The target is the bacterial large ribosomal subunit protein bL21: MYAIIRDRGMQYRVEPGQVLTIDLISAEPGSQIELGEVLLVGDAEQVKVGSPLVEGAVVRAEVLGEQKGDKIVVFRYRNKTRYRRRTGHRQRYTKIRISEIVA

The starting design is a minibinder of 74 residues: SRIVREIYRRTVRAIERGGVDYGDALLVEGVAELVTERYVKRERPELSKEEEERLIEENKRLMHELMEEARRNQ

Predicted structure:
Amino acid sequence: MYAIIRDRGMQYRVEPGQVLTIDLISAEPGSQIELGEVLLVGDAEQVKVGSPLVEGAVVRAEVLGEQKGDKIVVFRYRNKTRYRRRTGHRQRYTKIRISEIVA
Amino acid sequence: SRIVREIYRRTVRAIERGGVDYGDALLVEGVAELVTERYVKRERPELSKEEEERLIEENKRLMHELMEEARRNQ
């Protein structure tokens, strides 16, 4: 069984037990969360396609902790000043483990 | 083949009933895969895993052709 979910504009294919990285949320490691925007869920027994969401479907996950992305270099140029600045930035993410898919 | 045509027809029906956007490749491919798996389990359980995988890939190919046609006609 797997699902396709949407979370804050991003789509993910997910399976029970899978670890994935989503945009940062305010939740403590060890807490449980629900991802309620399920677009598709199924297996060889059944297929449920959302219109756009599958009613009654949720994906439950355990928060594992915060993760920072790879360091990126941001170049900034202004049109008239030729200003160039190199800054390091690491986007913040939350690691989660999919505990179950309820459909 | 007749099998692939039936699976394709069921996939298109599922997409249209759900209102899935043909531009959404991840979702279209997901529907194509699941509809094929369900069909094989229910209607052609004698097919090998290898044959099922071939049907999945052929159905996905047909769906991608449909997605391209939809995009060109925009």

The site consists of target strand residues Tyr2, Ile4, Gln11 to Arg13, Leu39 to Asp43, Val47 and Val49, together with loop residues Ala44, Glu45, Gly50 and Ser51. It offers a largely nonpolar surface with polar and charged groups around it. The binder lays its second helix along this surface, with one further contact from the preceding loop. All structures and outcomes described here are model predictions, and none is an experimental measurement.

## Trial 1: D24N

The replacement D24N is favored by the calculation. In the binder loop before the second helix, Asp24 hydrogen-bonds to target Gln11, and Asn24 keeps that bond with a side chain of nearly the same shape. A neutral amide may suit the uncharged glutamine better, since it costs less to remove from water than a carboxylate. D24N is carried forward.

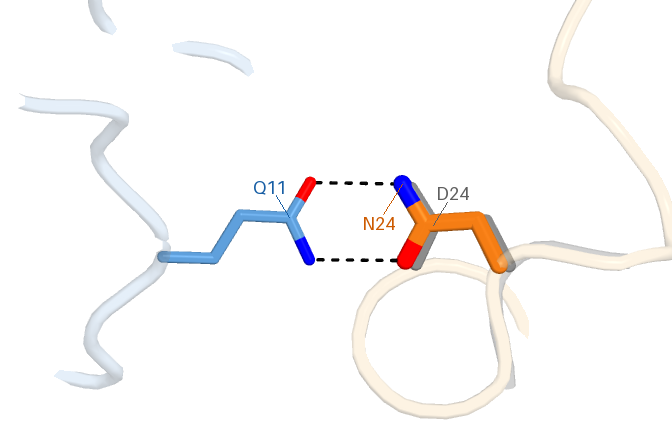
D24N beside target Gln11, with the old side chain in gray, the new one in orange and target residues in blue. Dashes in these pictures mark polar contacts in a single prediction; a bond that most other predictions lack is treated as absent in the text.

## Trial 2: L27W

The calculation strongly disfavors L27W. Leu27, early in the binder's second helix, rests against target Ile4, Leu39 and Leu40, whereas the tryptophan variant has no reliably predicted binding position. The rigid indole is probably too large for the space among these aliphatic side chains.

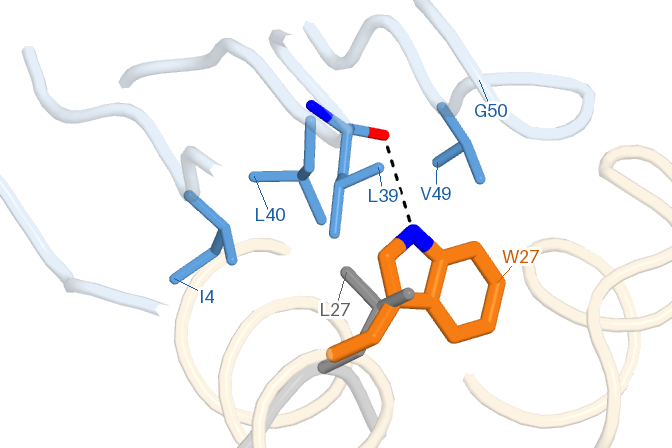
L27W with target Ile4, Leu39, Leu40, Val49 and Gly50.

## Trial 3: R38M

R38M makes no appreciable difference to the calculation and is not retained. Binder Arg38, farther along the second helix, lies against target Val47. Methionine keeps that contact and also reaches target Ala44 and Gln46, without any gain. A flexible chain seems sufficient here, with or without a positive charge.

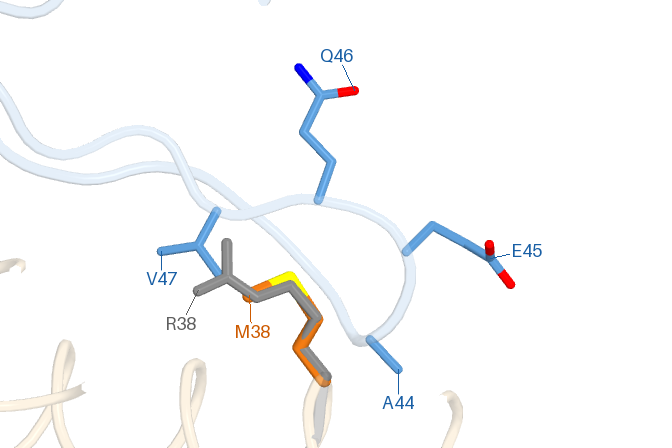
R38M with target Ala44, Glu45, Gln46 and Val47.

## Trial 4: R2F

With R2F, the calculation is essentially unchanged. Position 2 is at the beginning of the binder's first helix, where neither arginine nor phenylalanine makes a lasting contact with the target. The aromatic ring has no target partner, and Arg2 stays.

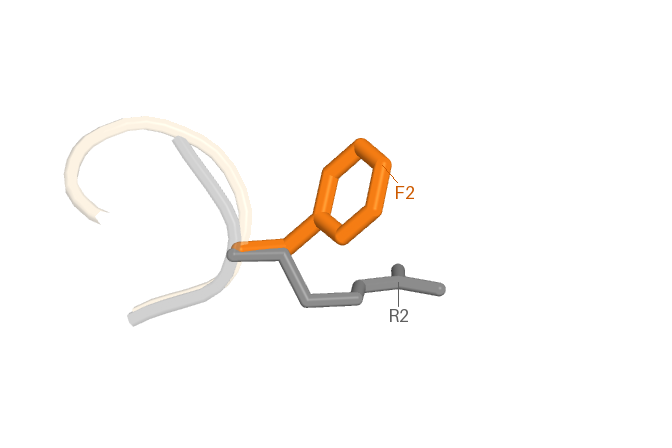
R2F, with no target residue near enough to be drawn.

## Trial 5: L34P

L34P is heavily disfavored by the calculation. From the middle of the second helix, binder Leu34 nestles against target Tyr2, Leu40, Gly42, Asp43 and Val47. With proline, the model cannot place the binder with confidence. Proline lacks both leucine's reach and the backbone NH needed for helical hydrogen bonding, so it probably damages the packing and the helix together.

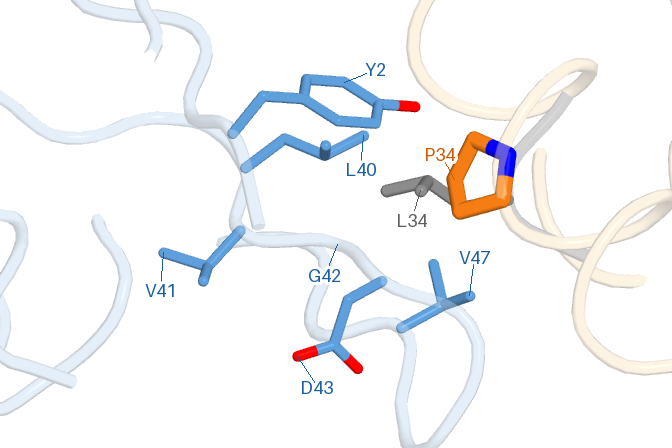
L34P with target Tyr2, Leu40, Val41, Gly42, Asp43 and Val47.

## Trial 6: V31K

The calculation weighs heavily against V31K. Val31, on the target-facing side of the binder's second helix, meets target Leu40 and Val49, and lysine leaves the modelled complex without a dependable arrangement. The likely cost is that of forcing a long, charged side chain against nonpolar groups that cannot compensate for its lost water.

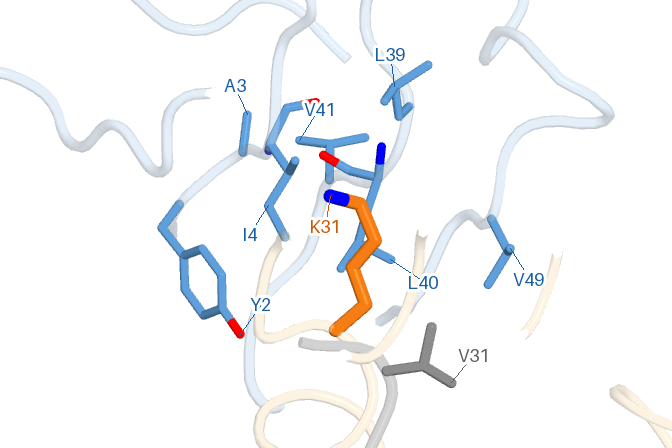
V31K laid onto the earlier design's pose, with target Tyr2, Ala3, Ile4, Leu39, Leu40, Val41 and Val49.

## Trial 7: V31I

At the same position, V31I is favored by the calculation. Isoleucine touches the same target residues as valine, Leu40 and Val49. It preserves the branched, nonpolar character and adds one carbon, which plausibly fills the space more completely. The best design so far now carries D24N and V31I.

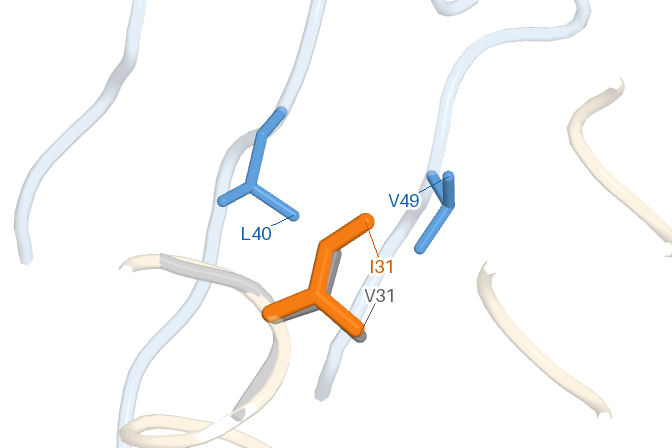
V31I with target Leu40 and Val49.

## Trial 8: L27Y

L27Y is disfavored by a wide margin. In place of binder Leu27's fit against target Ile4, Leu39 and Leu40, the prediction offers no trustworthy docking. Tyrosine and tryptophan thus behave alike, suggesting that this patch accommodates a compact aliphatic group more readily than a large, flat ring.

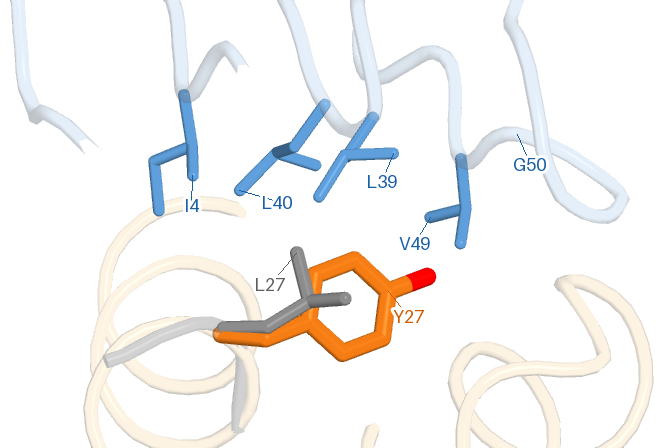
L27Y laid onto the earlier design's pose, with target Ile4, Leu39, Leu40, Val49 and Gly50.

## Trial 9: V35A

The calculation strongly disfavors V35A. Val35, in the binder's second helix, only grazes target Val47, and alanine does the same, so the contacts do not explain the result. Valine may support the binder's own fold or the placement of neighboring side chains, but this is conjecture.

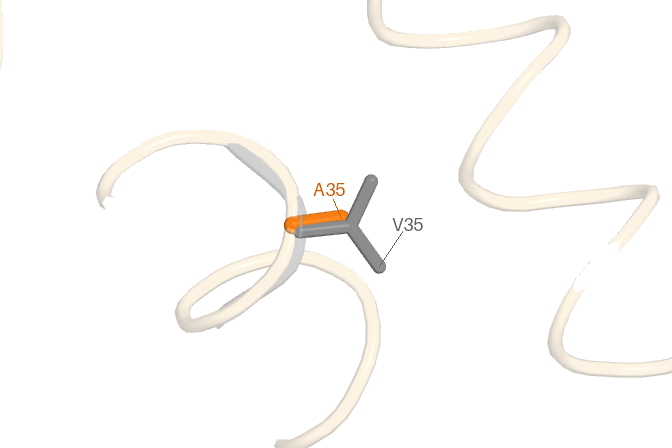
V35A, with no target residue close enough to be drawn.

## Trial 10: R38W

R38W is sharply disfavored by the calculation. Binder Arg38 leans on target Val47, but with tryptophan the binder's position becomes uncertain. Since methionine is tolerated, loss of charge is an unlikely cause. More probably, a slender chain can adapt to the surface beside Val47 while a broad, rigid ring cannot.

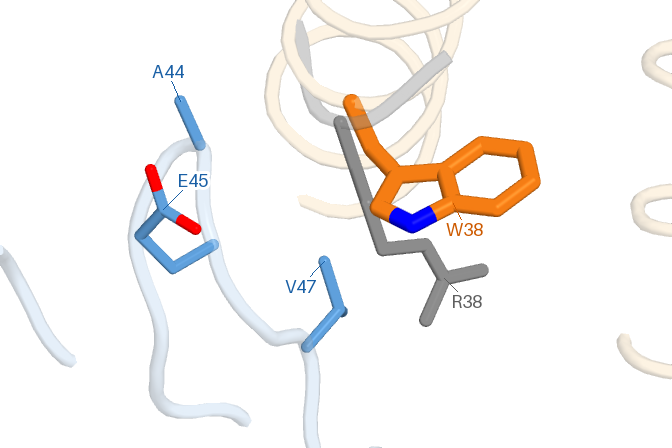
R38W with target Ala44, Glu45 and Val47.

## Trial 11: L34D

The replacement L34D is also strongly disfavored. The contacts of binder Leu34 with target Tyr2, Leu40, Gly42, Asp43 and Val47 give way to a complex that cannot be modelled reliably. Aspartate is shorter and would put a negative charge on a mostly nonpolar surface near target Asp43. Lost packing, desolvation and repulsion could all contribute.

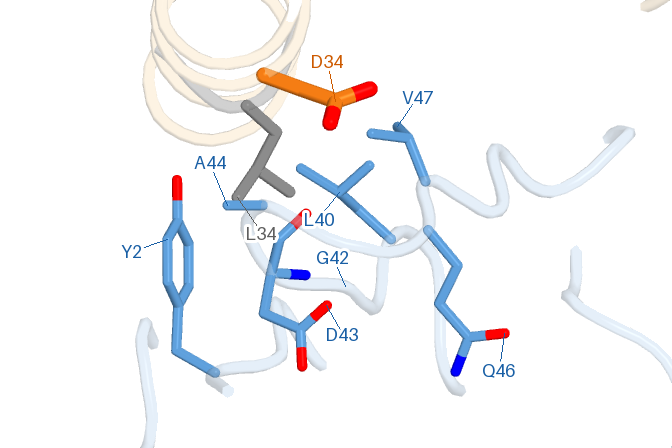
L34D laid onto the earlier design's pose, with target Tyr2, Leu40, Gly42, Asp43, Ala44, Gln46 and Val47.

## Trial 12: K41S

The calculation is indifferent to K41S. Late in the second helix, binder Lys41 lies along target Ala44 and Glu45 and forms a salt bridge with the glutamate. Serine retains only the Ala44 contact. The ion pair therefore appears dispensable, perhaps because water competes for charges at the edge of an interface. Lys41 remains in the best design so far.

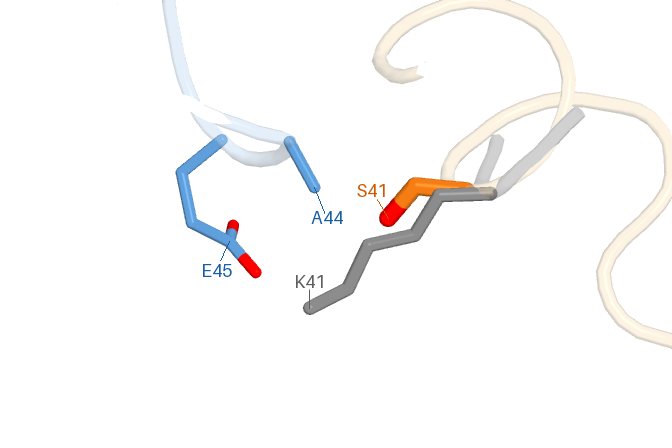
K41S with target Ala44 and Glu45.

## Trial 13: L34A

L34A is disfavored by the calculation. Alanine still touches target Val47 and makes a backbone hydrogen bond with target Tyr2, but it loses leucine's packing against Tyr2, Leu40, Gly42 and Asp43. Binder Glu37 also loses contact with target Ala44. Alanine is uncharged and well suited to helices, which may explain why it costs less than proline or aspartate. Together, these variants suggest that leucine's nonpolar bulk matters in itself.

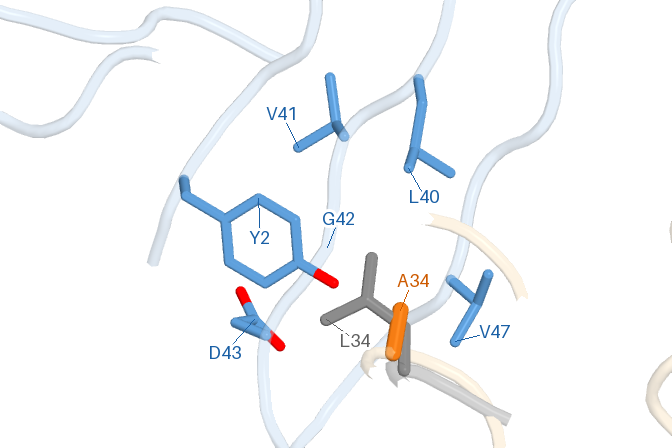
L34A with target Tyr2, Leu40, Val41, Gly42, Asp43 and Val47.

## Trial 14: G18H

G18H is neither favored nor disfavored. Gly18, in the binder's first helix, just brushes target Val49, Gly50 and Ser51. Histidine settles against Val49 and hydrogen-bonds to its backbone and to Ser51, while binder Leu27 loses contact with target Ile4. The new interactions may be offset by that loss, and the replacement is not kept.

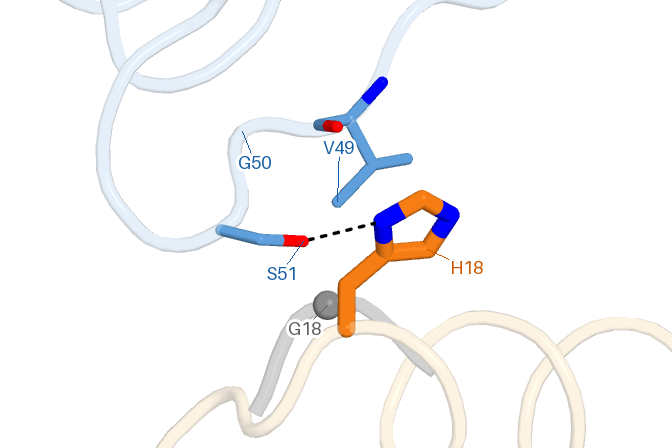
G18H with target Val49, Gly50 and Ser51.

## Trial 15: E37M

The calculation favors E37M. Glutamate and methionine at this position in the second helix both lie against target Ala44, so the explanation probably concerns the chemistry of that contact. Methionine offers a nonpolar surface to the alanine's methyl group and removes a negative charge near target Asp43 and Glu45. E37M joins D24N and V31I in the best design so far.

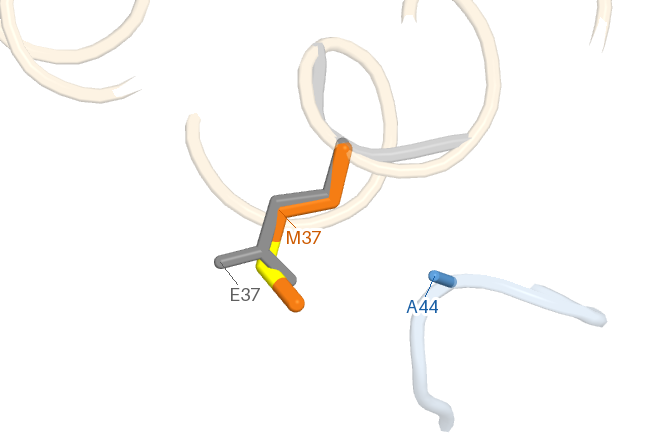
E37M beside target Ala44.

## Trial 16: K41M

K41M is strongly disfavored by the calculation. Binder Lys41 contacts target Ala44 and pairs with target Glu45, whereas the methionine variant cannot be docked with any certainty. The missing salt bridge alone is an inadequate explanation, because serine gives it up without penalty. This position may prefer a polar side chain, although the comparison is imperfect because serine was tried before Met37 was present.

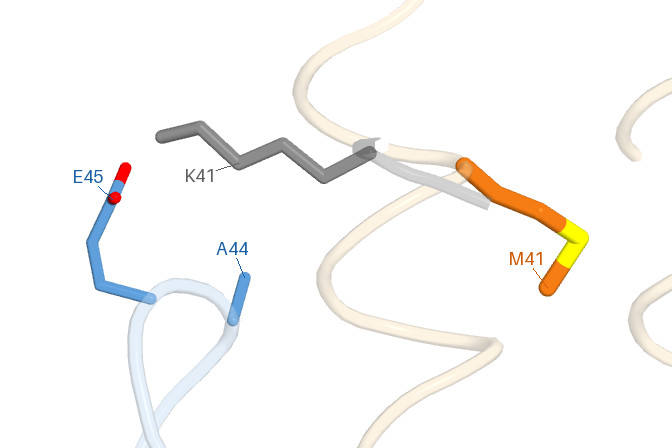
K41M laid onto the earlier design's pose, with target Ala44 and Glu45.

## Trial 17: G30F

The calculation comes down heavily against G30F. Gly30, in the binder's second helix, makes a backbone hydrogen bond with target Tyr2, and phenylalanine leaves no credible predicted complex. The absence of a side chain probably lets the helix approach the strand closely, whereas a benzyl group would push them apart.

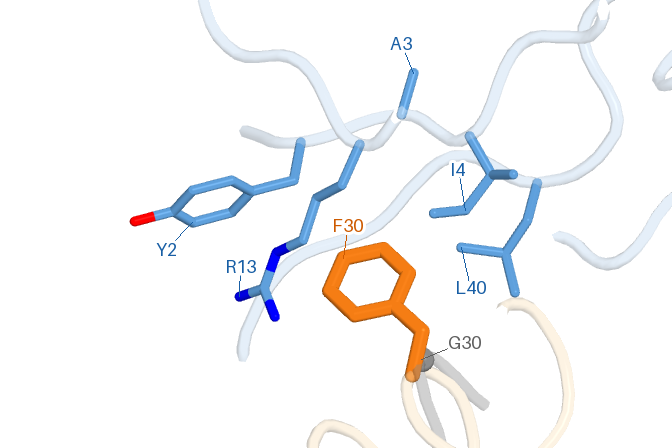
G30F with target Tyr2, Ala3, Ile4, Arg13 and Leu40.

## Trial 18: N24H

N24H is disfavored by the calculation. Binder Asn24 hydrogen-bonds to target Gln11, but histidine makes only a glancing contact with it. Aspartate and asparagine both form the bond, which suggests that their shared length and shape position a polar atom better than the imidazole ring does. Asn24 is retained.

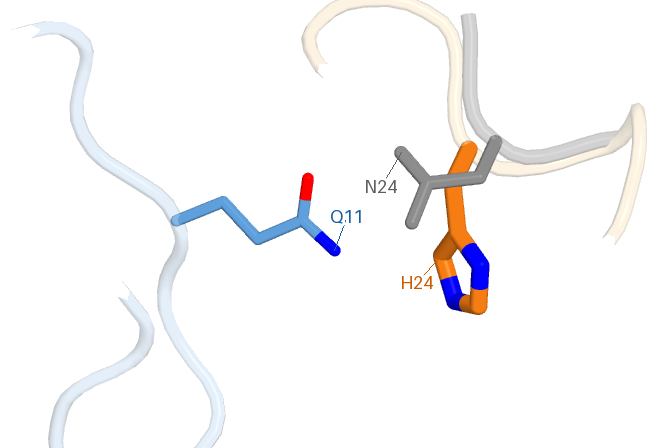
N24H beside target Gln11.

## The resulting design and the site's preferences

The best design overall combines D24N, V31I and E37M: SRIVREIYRRTVRAIERGGVDYGNALLVEGIAELVTMRYVKRERPELSKEEEERLIEENKRLMHELMEEARRNQ

The calculation strongly favors it over the starting design, and its interface is predicted with confidence. Each retained replacement keeps the target partner or partners that its position already had. In the final model, binder Leu26 lies against target Ile4, Gln11 and Tyr12. Binder Glu33 contacts and hydrogen-bonds to target Tyr2 and forms a salt bridge with target Arg13, while binder Arg42 hydrogen-bonds to the backbone of target Glu45. These three binder positions were not varied, so their individual importance is unknown.

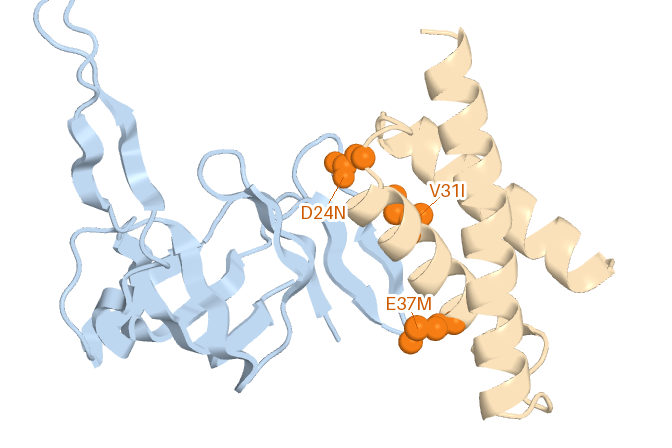
The whole final complex, with the target in pale blue, the binder in pale orange and the side chains that differ from the start as orange spheres.

The predictions favor a helix that presents closely fitted aliphatic side chains to the target strands. Binder positions 27, 31 and 34 appear to carry the interface, with leucine against target Ile4, Leu39 and Leu40, isoleucine against Leu40 and Val49, and leucine between Tyr2, Leu40 and Val47. They also favor keeping binder Gly30 for a close approach to target Tyr2, and keeping binder Val35 despite its marginal contact. Toward the edges, the preferred binder residues are asparagine at 24 for target Gln11, methionine at 37 for target Ala44, a flexible arginine or methionine at 38, and lysine or serine at 41.

On the same predictions, a binder should avoid large aromatic rings at 27, 30 and 38, a charge at 31 or 34, proline at 34, alanine at 34 or 35, histidine at 24 and methionine at 41. Extra contacts from positions 18 and 38 bring no computed advantage, and the gains come from adjusting the size or charge of side chains that already meet the target.